A nanobody against the KH domain of ribosomal protein uS3

The target was the KH type-2 domain of small ribosomal subunit protein uS3 from Syntrophobacter fumaroxidans.

Target sequence: IRDYIKARLYHAGIAKVEIERAANKVKIRIFTARPGIVIGKKGAEIETLRRDLERKFKREILIDIQEVR

Starting nanobody, numbered sequentially along the chain: EVQLVESGGGVVQPGGSLRLSCAASGFSLSYRKMYWYRQAAGIERELIASISLAGTTKYADSVKGRFTISRDNSENTMYLQMNSLRAEDTGLYYCVKSDVYTVRPVPDNDYLHWGQGTLVTVSS

Computed backbone of the complex, before any changes:
């Protein structure tokens, strides 16, 4: 999961990826200097990422974006 | 640190109007799904309005057509315009932020950040 996210989002300047698993949920905290790039216009990119991760890992995905700097 | 500060509450007569404000700090309003909740005395908190990142709004049936949620990204402030107020609209109104991007319309309470609330009293 971590390597996939870093590869997918390398252009956004990802500083760190934290992953927390609980029951049927996976919370992914992404630290980035450029949250707007990860989120995308009107949230389109973050919604696409969330959906792709859910499909790939078959669990409810919760994404937390943290701005650094 | 994340802060949500509501204001604009007060006493108003039935049929009146009021605009609530929620000043956000520590994050950008444009990056988060936001909500208004209210709580009357002795009742559970009620979700009354939401606004998505795309600007899609949703309302509880009890307020639909009377209340309008909006935001001003340049001022990092969310608003609730309340028209045609009724006595049953009396309560403490909360500005609420989603901490996560999720498929659910409303995430579990553990992933919500709450403001302190602003009191609205509709009294004849």
């Amino acid at each position: 999961i971590r390597d996939y996210i870093k590869a997918r989002l390398y252009h956004a300047g990802i500083a760190k990826v934290e992953i927390e698993r609980a029951a049927n949920k996976v919370k992914i905290r992404i630290f980035t200097a450029r949250p707007g790039i990860v989120i995308g216009k009107k949230g389109a990119e973050i919604e696409t990422l969330r959906r792709d991760l859910e499909r790939k890992f078959k669990r409810e995905i919760l994404i937390d974006i943290q701005e650094v700097r | 640190e994340v802060q949500l500060v509501e204001s604009g509450g007060g006493v108003v007569q039935p049929g009146g109007s009021l605009r609530l404000s929620c000043a956000a700090s520590g994050f950008s309003l444009s990056y988060r799904k936001m909500y208004w909740y209210r709580q009357a005395a002795g009742i559970e908190r009620e979700l009354i309005a939401s606004i998505s990142l795309a600007g899609t709004t949703k309302y509880a049936d009890s307020v639909k057509g009377r209340f309008t949620i909006s935001r001003d990204n340049s001022e990092n402030t969310m608003y609730l315009q309340m028209n045609s107020l009724r006595a049953e609209d009396t309560g403490l109104y909360y500005c609420v932020k989603s901490d996560v991007y999720t498929v659910r319309p409303v995430p579990d309470n553990d992933y919500l950040h709450w403001g302190q609330g602003t009191l609205v009293t509709v009294s004849s």

All structures and binding outcomes here were computed rather than measured.

Against the target, Tyr31Ala+Asp99Ile made for a far worse predicted binder than the starting design, which served as the first baseline. Tyr31 in the binder's CDR1 loop had rested against target Pro35, Gly36 and Ile39, while Asp99 in CDR3 had only grazed target Ile63 and Asp64. The mutant could not be placed reliably. Losing the ring that covered this helical patch was a plausible cause, though either mutation could have contributed.

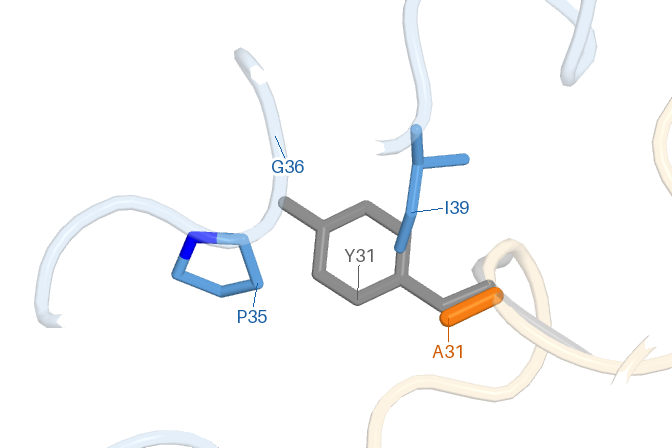
Tyr31Ala laid onto the earlier pose, with the old side chain gray, the new one orange and target Pro35, Gly36 and Ile39 blue. Throughout, dashed lines are the polar contacts of just the one model drawn; the description keeps to bonds found in a majority of the models.

The Thr102Tyr+Val103Glu mutant was predicted to bind far worse than the baseline. In CDR3, Thr102 had hydrogen-bonded to target Glu60 and touched target Leu62, and Val103 had leaned on target Arg50. No dependable binding position emerged. A bulky ring and a new negative charge may have been hard to accommodate so near Glu60.

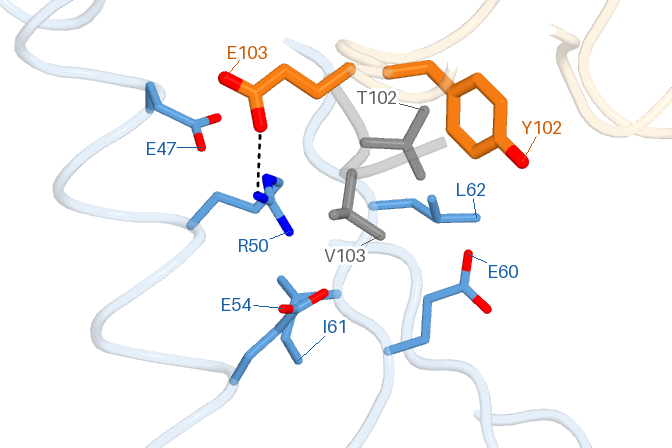
Thr102Tyr+Val103Glu with target Arg50, Glu54, Glu60 and Leu62.

With Thr102Gly, the binder was expected to bind much less tightly. Glycine has neither the hydroxyl nor the methyl group that threonine had offered target Glu60 and Leu62, and it makes a backbone more flexible. Either loss of contact or a looser CDR3 could have mattered, but the modelled complex was too uncertain to tell.

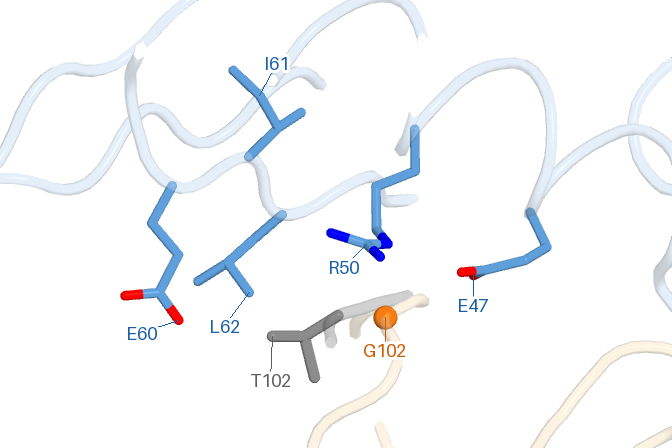
Thr102Gly with target Arg50, Glu60, Ile61 and Leu62.

Arg32Trp+Asp108Arg came out far looser than the baseline in the prediction. Arg32 in CDR1 had hydrogen-bonded to the backbone of target Ile65, and Asp108 in CDR3 had formed a salt bridge with target Lys25. The mutant found no convincing fit. Tryptophan may have been unable to copy arginine's long, flexible reach, while the charge reversal could have turned attraction to Lys25 into repulsion.

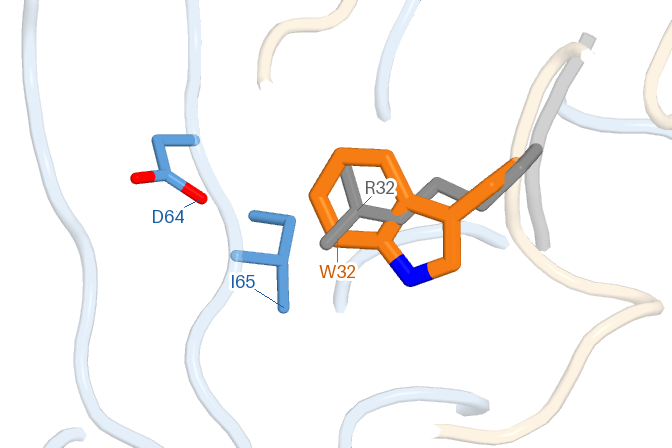
Arg32Trp with target Asp64 and Ile65.

Against the target, Tyr101Glu+Tyr111Leu made for a much weaker modelled binder. In CDR3, Tyr101 had nestled among target Ile39, Ile46, Ile63 and Ile65, with a backbone-to-backbone hydrogen bond to Ile63. Binder Tyr111 had lain against target Lys27 and Leu62. The new contacts were uncertain. Burying a charge among isoleucines is generally costly, although the loss of the second ring may also have hurt.

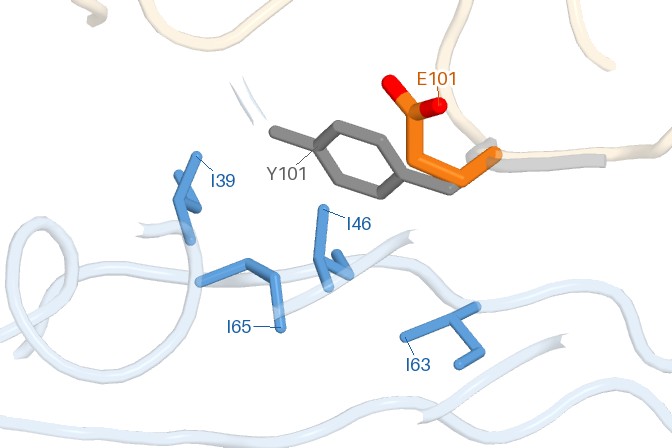
Tyr101Glu with target Ile39, Ile46, Ile63 and Ile65.

The Val103Ala mutant was predicted to bind the target better, and it became the baseline. Valine had pressed against target Arg50, whereas alanine only brushed it, and neighbouring binder Thr102 lost its close contact with target Leu62. Reduced contact did not by itself explain a gain. Perhaps the smaller side chain let CDR3 settle more comfortably beside the target helix.

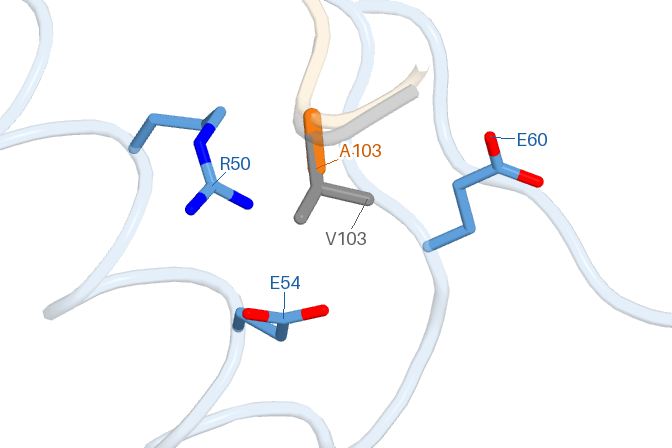
Val103Ala with target Arg50, Glu54 and Glu60.

With Tyr31Glu+Tyr101Glu, the binder was expected to hold on far less tightly than this new baseline. There, binder Tyr31 still covered target Pro35, Gly36 and Ile39. Binder Tyr101 had shifted to meet target Ile46, Glu47, Arg50 and Ile63, hydrogen-bonding to Glu47 and keeping its backbone bond. The mutant had no trustworthy placement, plausibly because two rings on largely nonpolar surfaces had become carboxylates, which prefer water.

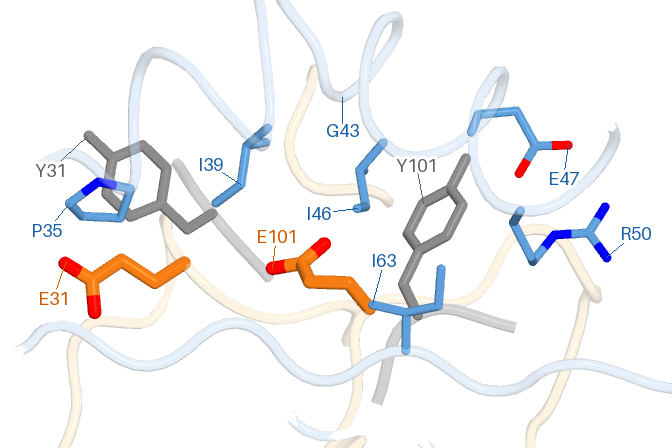
Tyr31Glu+Tyr101Glu with target Pro35, Ile39, Ile46, Glu47, Arg50 and Ile63.

For Val100Trp+Tyr101Val, computed binding was far looser than the baseline's. In CDR3, Val100 had touched only target Leu62, while tryptophan also reached target Lys27, Arg29, Ile63 and Asp64. Binder Val101 kept the backbone bond and its contacts with target Ile46 and Ile63, but lost Glu47 and Arg50. Binder Tyr111 gained a hydrogen bond to target Lys25. The added contacts may have failed to make up for the missing tyrosine, or the tryptophan may itself have been too bulky.

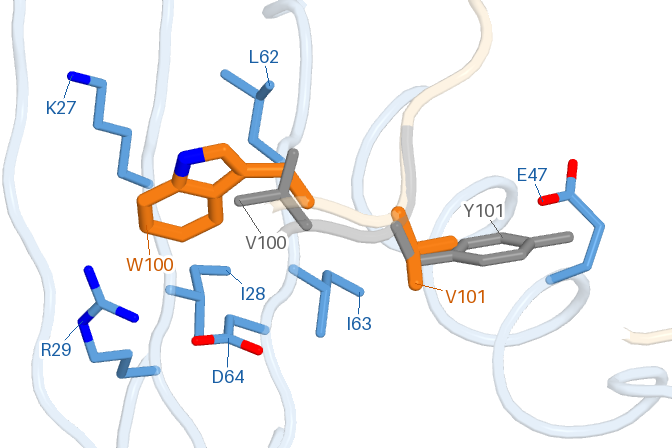
Val100Trp+Tyr101Val with target Lys27, Arg29, Glu47, Leu62, Ile63 and Asp64.

Against the target, Tyr31Trp+Asp99Asn made for a better predicted binder, and both mutations joined Val103Ala in the baseline. Binder Trp31 covered target Pro35, Gly36 and Ile39, as tyrosine had. Binder Asn99 lightly touched target Ile63 and Asp64, where aspartate had grazed only Asp64. A broader ring may have suited the shallow surface around proline and glycine, and a neutral amide may have eased repulsion from Asp64, but neither was tested alone. The gain came despite the loss of a salt bridge that binder Arg32 had made with Asp64 in the previous baseline.

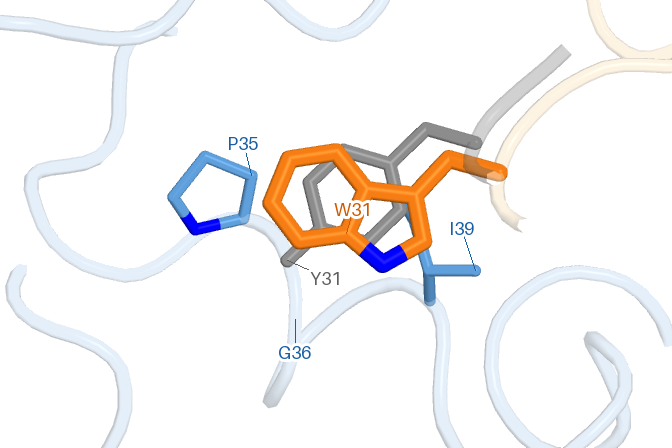
Tyr31Trp with target Pro35, Gly36 and Ile39.

The Tyr101His+Thr102Glu mutant was modelled as binding far worse. In the updated baseline, binder Tyr101 was back among target Ile39, Ile46, Ile63 and Ile65. The smaller, more polar histidine kept the backbone bond but lost Ile39 and Ile65. Binder Glu102, replacing a lightly engaged threonine, met target Leu62 but brought its charge close to target Glu60. Poorer filling and repulsion probably outweighed the return of binder Arg32's salt bridge with target Asp64.

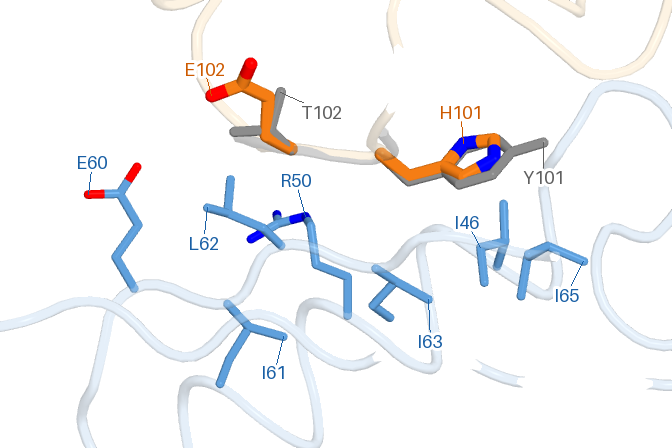
Tyr101His+Thr102Glu with target Ile46, Glu60, Leu62, Ile63 and Ile65.

With Tyr101Arg, the binder was expected to bind much less tightly. Tyrosine had fitted against the target's isoleucine cluster, whereas arginine gave no reliable complex. This mutation isolated position 101, and it suggested that a long side chain with a positive tip was a poor substitute for an uncharged ring on such a greasy surface.

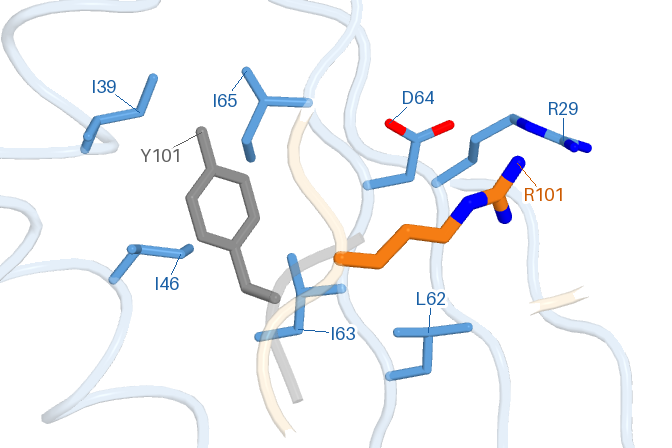
Tyr101Arg with target Ile39, Ile46, Ile63 and Ile65.

Leu53Tyr gave a predicted grip far looser than the baseline's. Leu53 in CDR2 had sat against Gly43 in a target loop, and tyrosine touched both that glycine and target Lys42. The contacts alone did not account for so large a drop. Glycine lets a partner approach the backbone closely, so a longer, rigid ring may have been awkward in the space leucine had filled.

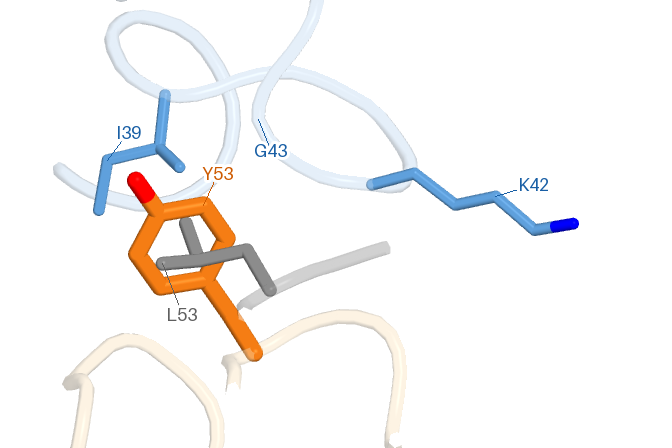
Leu53Tyr with target Ile39, Lys42 and Gly43.

Against the target, Thr102Gln+Arg104Asn made for a far worse computed binder. Binder Thr102 had skimmed target Arg50, Glu60, Ile61 and Leu62. Arg104, also in CDR3, had lain along Glu60 and formed a salt bridge with it, despite the nearby positive charge of target Lys25. The mutant's position remained unresolved. Short, neutral asparagine could not have kept that bridge, though replacing threonine may have been costly too.

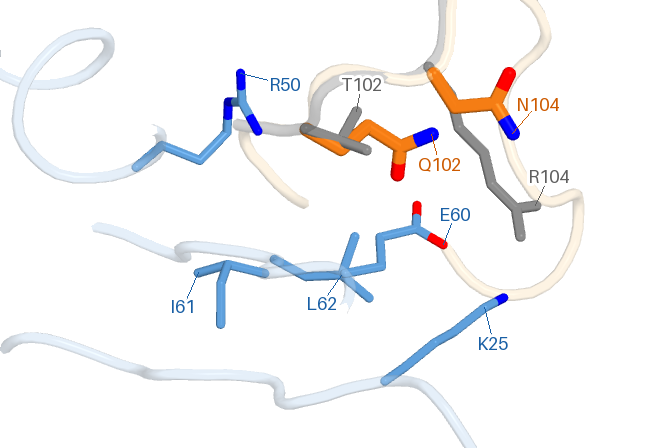
Thr102Gln+Arg104Asn with target Lys25, Arg50, Glu60 and Leu62.

The Tyr101Leu+Arg104Lys mutant was predicted to bind the target much worse. Binder Leu101 kept the backbone bond to target Ile63 and touched target Ile46 and Arg50, but no longer fitted snugly against Ile39, Ile63 or Ile65. Binder Lys104 kept the salt bridge to target Glu60 without arginine's broader contact. Elsewhere, binder Trp31 lost target Gly36, and binder Arg32 regained its bridge to target Asp64. Preserving hydrophobicity and charge was apparently not enough when the shapes changed.

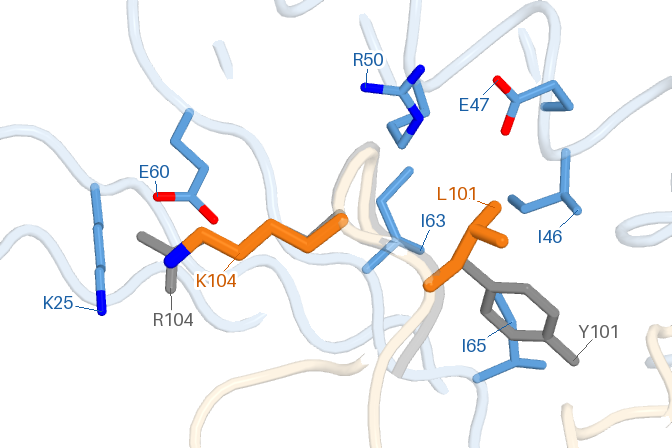
Tyr101Leu+Arg104Lys with target Lys25, Ile46, Arg50, Glu60 and Ile63.

With Asp108Tyr, the binder was expected to bind less tightly. Aspartate's salt bridge with target Lys25 gave way to glancing contacts between the ring and target Lys25 and Glu60. The setback was clear without being severe, suggesting that this charge pair gave useful support that a neutral ring could not replace.

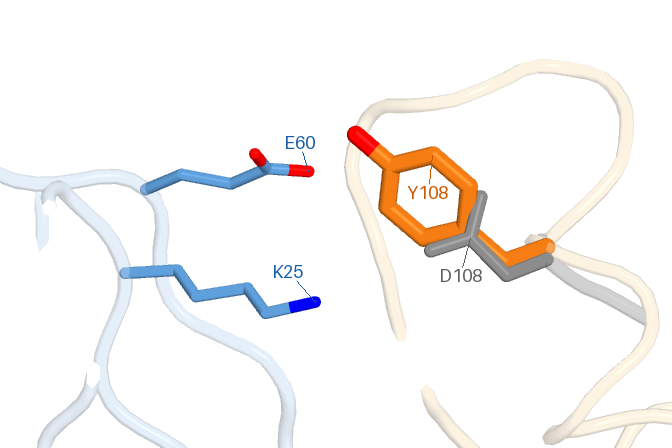
Asp108Tyr with target Lys25 and Glu60.

Thr102Gly, now made on the current baseline, again left predicted binding far looser. This time threonine had only faint contacts with target Arg50, Glu60, Ile61 and Leu62, and glycine kept all but Glu60. So small a difference hardly explained the result. A role for the branched threonine in holding CDR3 in shape would fit both glycine mutants.

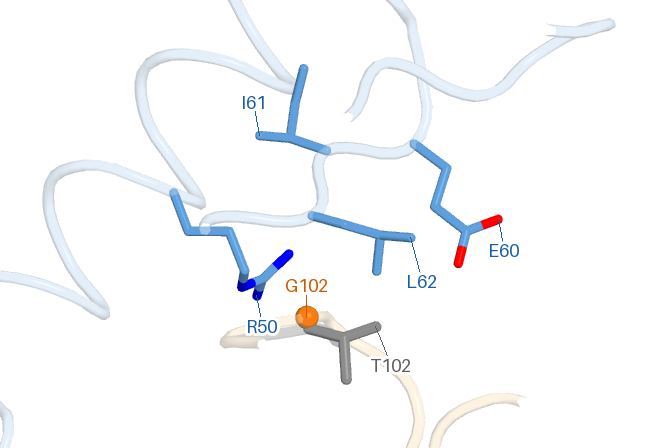
Thr102Gly with target Arg50, Glu60, Ile61 and Leu62.

Against the target, Ser28Thr+Asp110Glu made for a better predicted binder, and both mutations were kept. Neither position 28 in CDR1 nor position 110 in CDR3 touched the target consistently, before or after, so the contacts offered no explanation. These conservative changes may have adjusted the loops indirectly, and their separate effects were unknown.

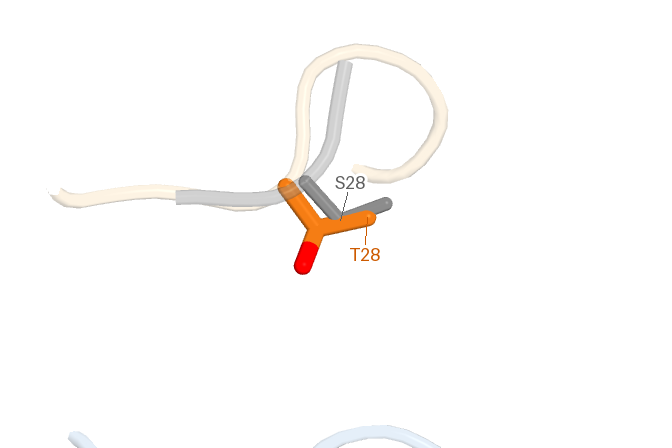
Ser28Thr, with no target residue close enough to be drawn.

The best design overall carried Ser28Thr+Tyr31Trp+Asp99Asn+Val103Ala+Asp110Glu. It was predicted to bind far better than the starting nanobody, with a confidently modelled interface.

Final sequence: EVQLVESGGGVVQPGGSLRLSCAASGFTLSWRKMYWYRQAAGIERELIASISLAGTTKYADSVKGRFTISRDNSENTMYLQMNSLRAEDTGLYYCVKSNVYTARPVPDNEYLHWGQGTLVTVSS

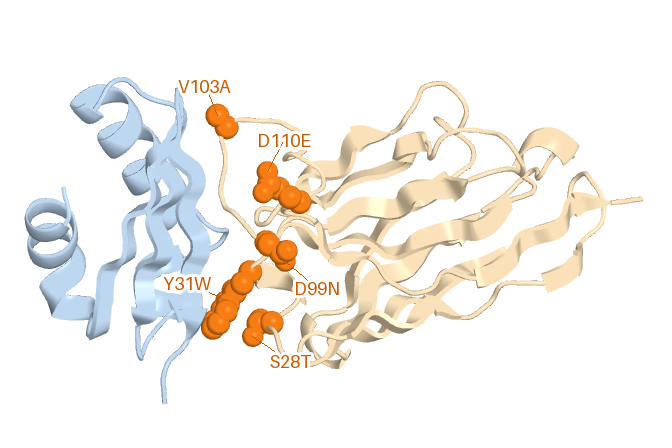
The whole final complex, with the target pale blue, the binder pale orange and side chains that differ from the start as orange spheres.

Taken together, the predictions favored a binder anchored by tyrosine at 101, its ring among target Ile39, Ile46, Ile63 and Ile65 and its backbone paired with Ile63. They also favored a large aromatic at binder position 31 over target Pro35, Gly36 and Ile39, best as tryptophan accompanied by asparagine at 99. Around these, binder Leu53 met target Gly43, binder Val100 and Tyr111 shared target Leu62, and binder Arg32 bonded to the backbone of target Ile65. Complementary charges completed the interface, with binder Arg104 facing target Glu60 and binder Asp108 facing target Lys25. Within CDR3, threonine at 102 and a small alanine at 103 were preferred despite making little contact.

The clearest things to avoid, from single mutations, were arginine at 101, glycine at 102, and tyrosine at 53 or 108. Paired mutations also argued, less directly, against smaller or acidic residues at 101 and against removing the ring at 31. Extra contacts were no guarantee of tighter predicted binding, which seemed to depend more on matching each patch of the target in shape and charge.